Researcher: The target is Clp protease from Nocardioides, possibly just one domain: MLERFTRNARDVVLRAHEAARAAGAAEVLPAHLFVTLVDTDGTLAVNVLEDLGATREEVRRVVRGLTGHRPMGLSTDDAEALRLLGIDLDDVMRRIDRDLGGAAENETTGPRKVRHARPRFAKASKKVLELSLREAIRLGDGFIGSEHILLGLLRAADPVVIGTLEAFDLKPEDVRRAVEEAERRTG

The starting binder is a nanobody, numbered sequentially along its chain: EVQLVESGGGLVQPGGSLRLSCAASGRPIFYYLMGWFRQAPGQEREFVALIGRSGDKTDYSDSAKGRFTISRDNAKNTVYLQMNSLKPEDTGVYFCAATKRPRSTDYYWGQGTQVTVSS

A model of the two together, with the target as the first chain:
Amino acid sequence: MLERFTRNARDVVLRAHEAARAAGAAEVLPAHLFVTLVDTDGTLAVNVLEDLGATREEVRRVVRGLTGHRPMGLSTDDAEALRLLGIDLDDVMRRIDRDLGGAAENETTGPRKVRHARPRFAKASKKVLELSLREAIRLGDGFIGSEHILLGLLRAADPVVIGTLEAFDLKPEDVRRAVEEAERRTG
Amino acid sequence: EVQLVESGGGLVQPGGSLRLSCAASGRPIFYYLMGWFRQAPGQEREFVALIGRSGDKTDYSDSAKGRFTISRDNAKNTVYLQMNSLKPEDTGVYFCAATKRPRSTDYYWGQGTQVTVSS
């Protein structure tokens, strides 16, 4: 699955997974993907959100309010520190790819979780990533970028994502239109 | 950066009508909420009207309600203010404005167009 993802999109998936792990969360939620996506500078997705007035700091504030102040992101400094400690990021990505590949069908009888155990992707987050592929296909792209993860988040209609957009007077269609315009500008 | 150029101002008698236009360039206006403000000589610039990105939501000052209509044509990259039943107190320079956030005071401004309502 992740082999079609760009470097930036893989980084979003990795950092969202590590944010959930660092917070002791049992699952990687769509909100983890969303906050991490917004924190990933230099991407078309972030540039579009900034152009629509949905700045990183304001998005974090709104998401924090909507999630009862639970941590949803991992700072860039924390992610960099993990890499400097010699964490094999390719190995981490291989394990995430195995989880997303459906080897663990997310049964309620899943294995007991050990403290500091690796979180699993929630069904809603797996749906977001599946929809990201469908958005890439719809746009005629041969890759899945962070912009397609953003479109997948919108299409999945996660309450935290939609509620955040409403704080900026944004509808999913506004964001979709802006992504499509930005892709044409760079084409 | 979005750039805004107003037109359509002029001299009109009380009770008359004018239609202001704001041509945008540099960026598509669907990125922005769009509005109109006005300023009489010696007065602070005051809010007249605001329209959301899709055109579904509008807001007006008390003095504009029922007389003025803001609209947008995103395909033409243009915003309009239809002003009916004009009064001498409507006299001033009318500015087109663009903002990314509904409660922001950070606006991109046009140069303004003069409206004079004279009995």

Modeller: All the structures and outcomes here come from computer prediction, with nothing measured at the bench.

Researcher: The binder's Arg27, in CDR1, forms a salt bridge with target Asp51 and lies near target Arg185. What would you expect from changing arginine 27 to tyrosine?

Modeller: Expect weaker binding than the starting design, likely. The mutant has no reliable predicted placement. Losing the attraction to Asp51 probably outweighs any relief from repulsion by Arg185.

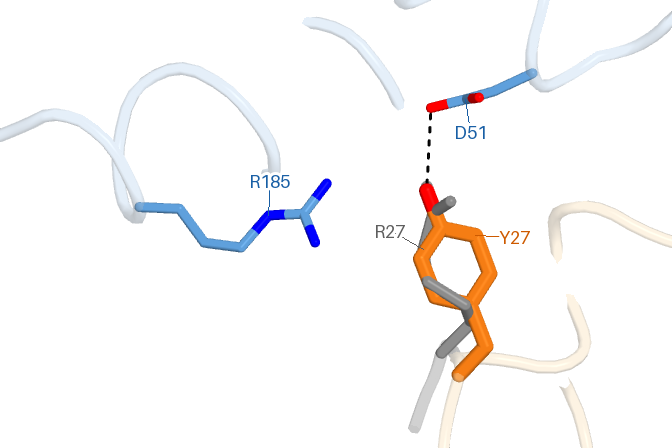
Arginine 27 to tyrosine beside target Asp51 and Arg185, with the old side chain gray, the new one orange and target residues blue. Each close-up shows one of several predicted models, with close polar atoms joined by dashes; the text counts only contacts that most of the models share.

Researcher: Leu33, also in CDR1, grazes target Asp169. After leucine 33 to phenylalanine, does the binder bind more or less avidly?

Modeller: Apparently neither; predicted binding looks unchanged. The ring rests on Asp169 and binder Arg103 gains a salt bridge there, but binder Arg53 and Pro102 lose contacts with target Phe168. Gains and losses may cancel.

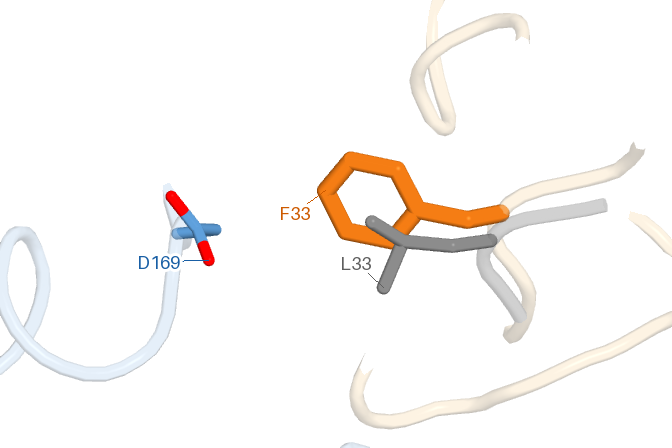
Leucine 33 to phenylalanine, with target Asp169.

Researcher: Phe30 in CDR1 lies against target Arg177, Ala178 and Glu181, all helical. With phenylalanine 30 to tryptophan, would the complex be more or less stable?

Modeller: Much more stable, by prediction, so this becomes the incumbent. Trp30 keeps Arg177 and Ala178 but leaves Glu181. Amid other shifts, binder Lys100 gains a hydrogen bond to target Asp51's backbone, and binder Arg101 meets target Phe168. The broader ring may seat the whole interface better.

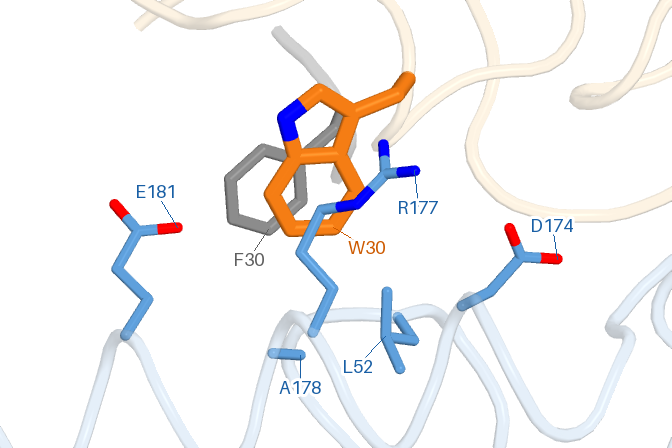
Phenylalanine 30 to tryptophan, with target Leu52, Asp174, Arg177, Ala178 and Glu181.

Researcher: In this incumbent, binder Leu33 rests on target Asp169. What would you expect from leucine 33 to isoleucine?

Modeller: Expect roughly unchanged binding. Isoleucine makes the same contact, suggesting that the exact hydrophobic shape matters little here.

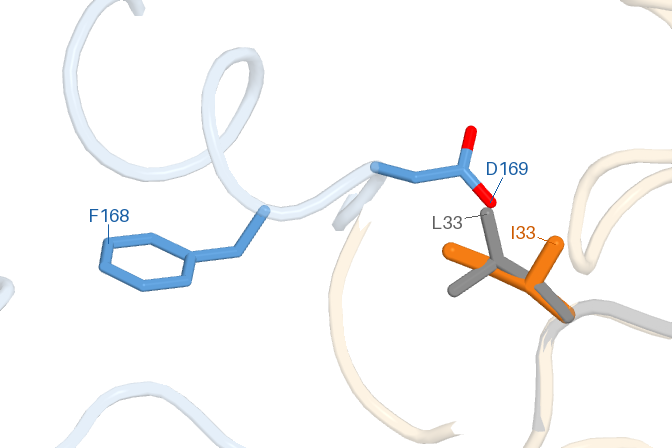
Leucine 33 to isoleucine, with target Phe168 and Asp169.

Researcher: Gly52 in CDR2 only brushes target Asp169. After glycine 52 to phenylalanine, is binding more or less avid?

Modeller: Less avid, the prediction suggests. Both Phe52 and binder Pro102 now press on Asp169, so the contacts don't explain the decline. Perhaps the loop needs glycine's smallness or flexibility.

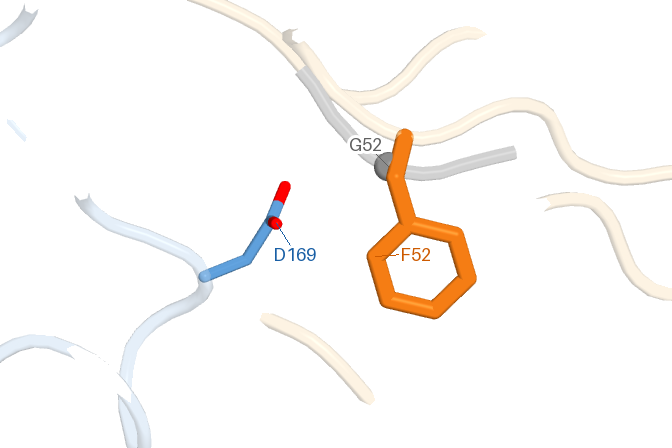
Glycine 52 to phenylalanine, with target Asp169.

Researcher: Tyr31 in CDR1 touches target Leu52 and hydrogen bonds to target Glu181. Would tyrosine 31 to asparagine make the complex more or less stable?

Modeller: Far less stable, as modelled, with no dependable binding arrangement. Asparagine is probably too short to reach both partners.

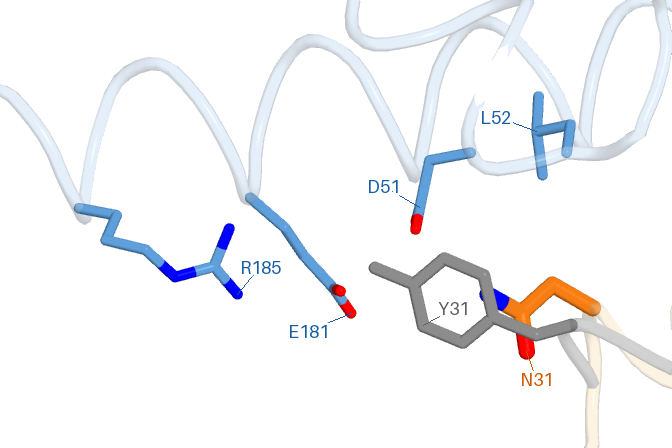
Tyrosine 31 to asparagine, with target Asp51, Leu52, Glu181 and Arg185.

Researcher: Lys100 in CDR3 lies along target Asp51, Leu52 and Gly53, with a salt bridge to Asp51 and a hydrogen bond to its backbone. What should lysine 100 to alanine do?

Modeller: Expect weaker binding, likely. Alanine scarcely reaches those residues, and binder Arg101 loses target Phe168. A methyl group seems too small to cover this patch.

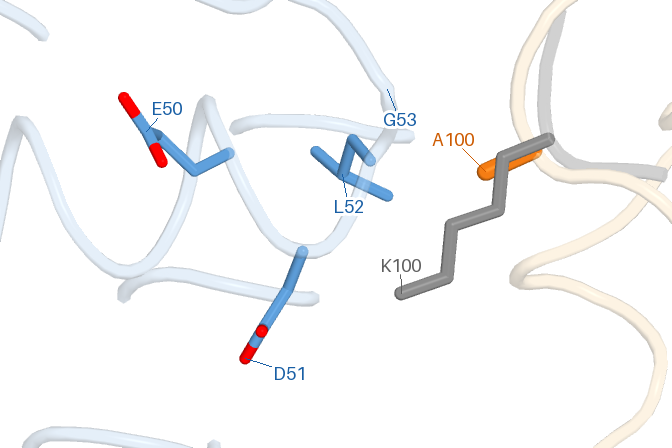
Lysine 100 to alanine, with target Glu50, Asp51, Leu52 and Gly53.

Researcher: Back to binder Leu33, against target Asp169. After leucine 33 to aspartate, is binding more or less avid?

Modeller: Far less avid, it seems from the prediction, which finds no convincing placement. A carboxylate would probably repel Asp169, whereas the hydrophobic replacements were tolerated.

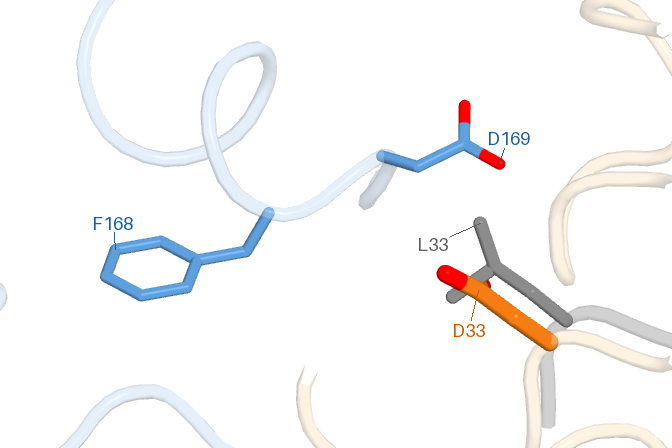
Leucine 33 to aspartate, with target Phe168 and Asp169.

Researcher: Binder Lys100 still runs along target Asp51 to Gly53. With lysine 100 to tyrosine, is the complex more or less stable?

Modeller: Predicted to be much less stable, and its geometry becomes uncertain. The rigid ring may not fit where the slender lysine does.

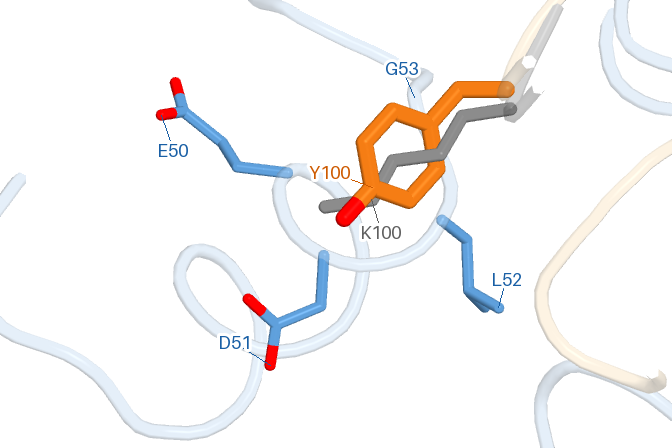
Lysine 100 to tyrosine, with target Glu50, Asp51, Leu52 and Gly53.

Researcher: Pro102 in CDR3 sits against target Phe168. What would you expect from proline 102 to leucine?

Modeller: Expect weaker binding, likely. Leucine keeps no consistent contact with the target. Proline's ring may hold the loop in a shape that meets Phe168.

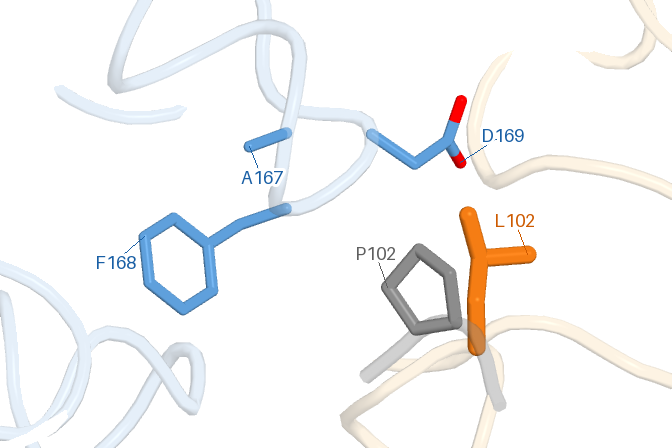
Proline 102 to leucine, with target Ala167, Phe168 and Asp169.

Researcher: Binder Tyr31 contacts target Leu52 and Glu181. After tyrosine 31 to arginine, is binding more or less avid?

Modeller: More avid, as predicted, and the mutation joins Trp30 in the incumbent. Arg31 keeps Leu52 and forms salt bridges with target Asp51 and Glu181, while Trp30 gains target Asp174. Arginine appears to supply the reach asparagine lacked, plus a complementary charge.

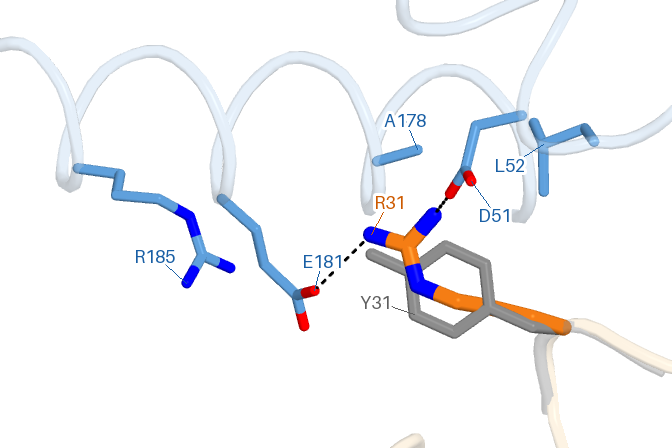
Tyrosine 31 to arginine, with target Asp51, Leu52, Ala178, Glu181 and Arg185.

Researcher: Ser54 in CDR2 makes glancing contact with target Lys171. Would serine 54 to threonine leave the complex more or less stable?

Modeller: Much less stable in the prediction, with no trustworthy placement. The contacts don't explain so large a drop, though branching next to the backbone might strain the loop.

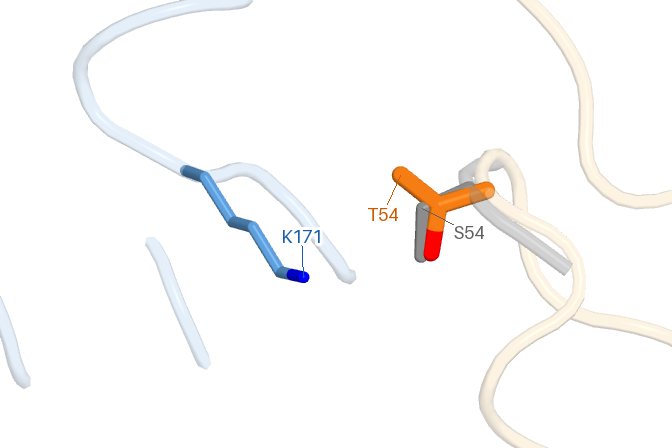
Serine 54 to threonine, with target Lys171.

Researcher: At that same spot by target Lys171, what would you expect from serine 54 to histidine?

Modeller: Expect stronger binding, probably; the incumbent takes this mutation too. His54 lies against target Lys171 and Asp174 and hydrogen bonds to the latter. Binder Trp30 also reaches target Leu52, although binder Asp56 now sits near the like-charged target Asp169. Histidine seems to bring a polar ring within reach of Asp174 without threonine's branching.

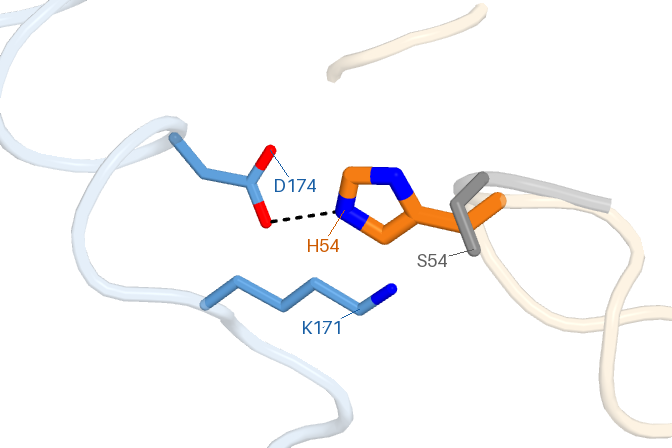
Serine 54 to histidine, with target Lys171 and Asp174.

Researcher: Binder Lys100 retains its salt bridge, hydrogen bond and packing at target Asp51 to Gly53. After lysine 100 to asparagine, is binding more or less avid?

Modeller: Apparently neither; computed binding looks unchanged. Asparagine keeps the bond to Asp51's backbone and covers Leu52 and Gly53. The salt bridge seems dispensable, as do the lost contacts of binder Trp30 with target Leu52 and binder Arg101 with target Phe168.

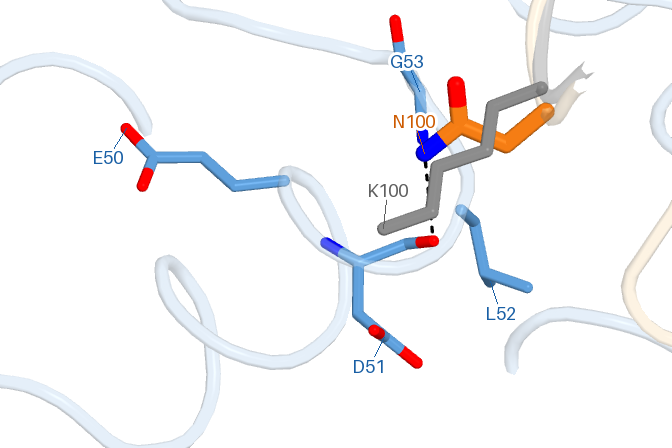
Lysine 100 to asparagine, with target Glu50, Asp51, Leu52 and Gly53.

Researcher: Binder Gly52 still skims target Asp169. With glycine 52 to aspartate, is the complex more or less stable?

Modeller: Far less stable, as modelled. Asp52 puts negative charge beside Asp169, while binder Asp56 is no longer close to it. Repulsion probably compounds the cost of replacing glycine.

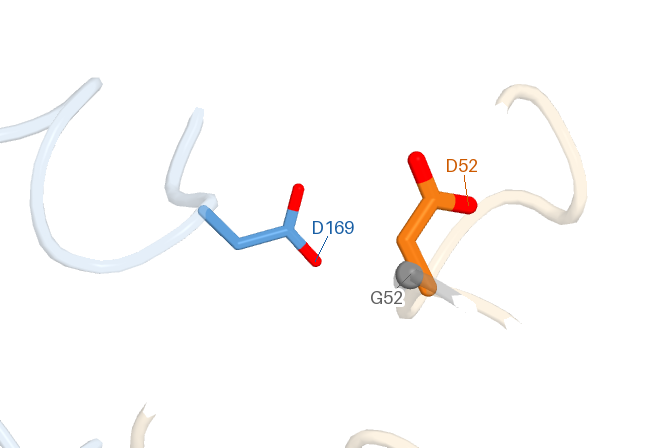
Glycine 52 to aspartate, with target Asp169.

Researcher: And lysine 100 to valine, where the binder's lysine bonds to target Asp51 and covers Leu52 and Gly53?

Modeller: Expect roughly unchanged binding. Valine makes neither polar bond, and binder Trp30 loses Leu52, but Val100 still covers Leu52 and Gly53. Moderate bulk seems to matter most, although alanine and tyrosine were tried on an earlier incumbent.

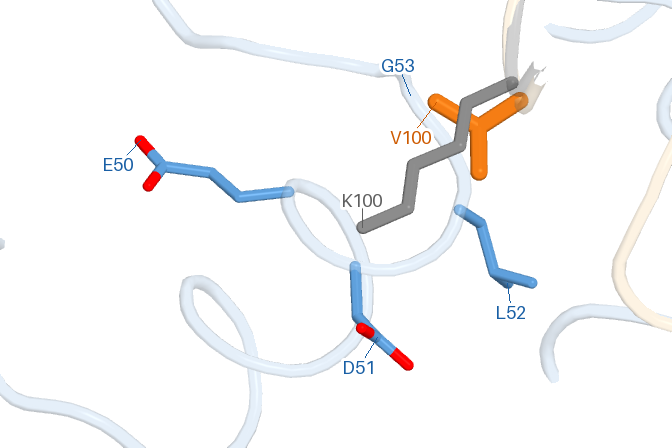
Lysine 100 to valine, with target Glu50, Asp51, Leu52 and Gly53.

Researcher: Which design comes out best?

Modeller: The one combining phenylalanine 30 to tryptophan, tyrosine 31 to arginine and serine 54 to histidine. It is predicted to bind far better than the start, with a confidently modelled interface: EVQLVESGGGLVQPGGSLRLSCAASGRPIWRYLMGWFRQAPGQEREFVALIGRHGDKTDYSDSAKGRFTISRDNAKNTVYLQMNSLKPEDTGVYFCAATKRPRSTDYYWGQGTQVTVSS

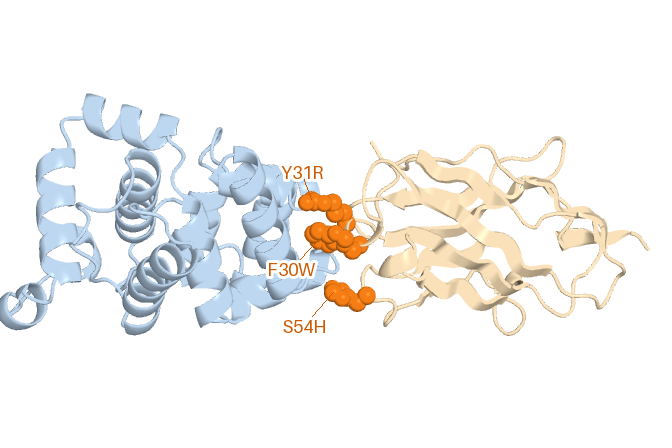
The final complex, with the target pale blue, the binder pale orange and the mutated side chains as orange spheres.

Researcher: What does this target want from a binder?

Modeller: In CDR1, the predictions favor tryptophan at 30 against target Leu52, Asp174, Arg177 and Ala178, with arginines at 27 and 31 facing target Asp51 and, for 31, Glu181. Position 33 accepts varied hydrophobic shapes.

In CDR2, they favor glycine at 52 and histidine at 54 reaching target Asp174. Binder Arg53 bonds to the backbone of target Leu52, Phe168 and Asp169, and binder Asp56 pairs with target Lys171, though neither was varied.

In CDR3, they favor proline at 102 against target Phe168, and lysine, asparagine or valine at 100 over target Leu52 and Gly53.

They disfavor aspartate at binder positions 33 and 52 near target Asp169, tyrosine at 27, a short residue at 31, phenylalanine at 52, threonine at 54, leucine at 102, and a tiny or bulky side chain at 100.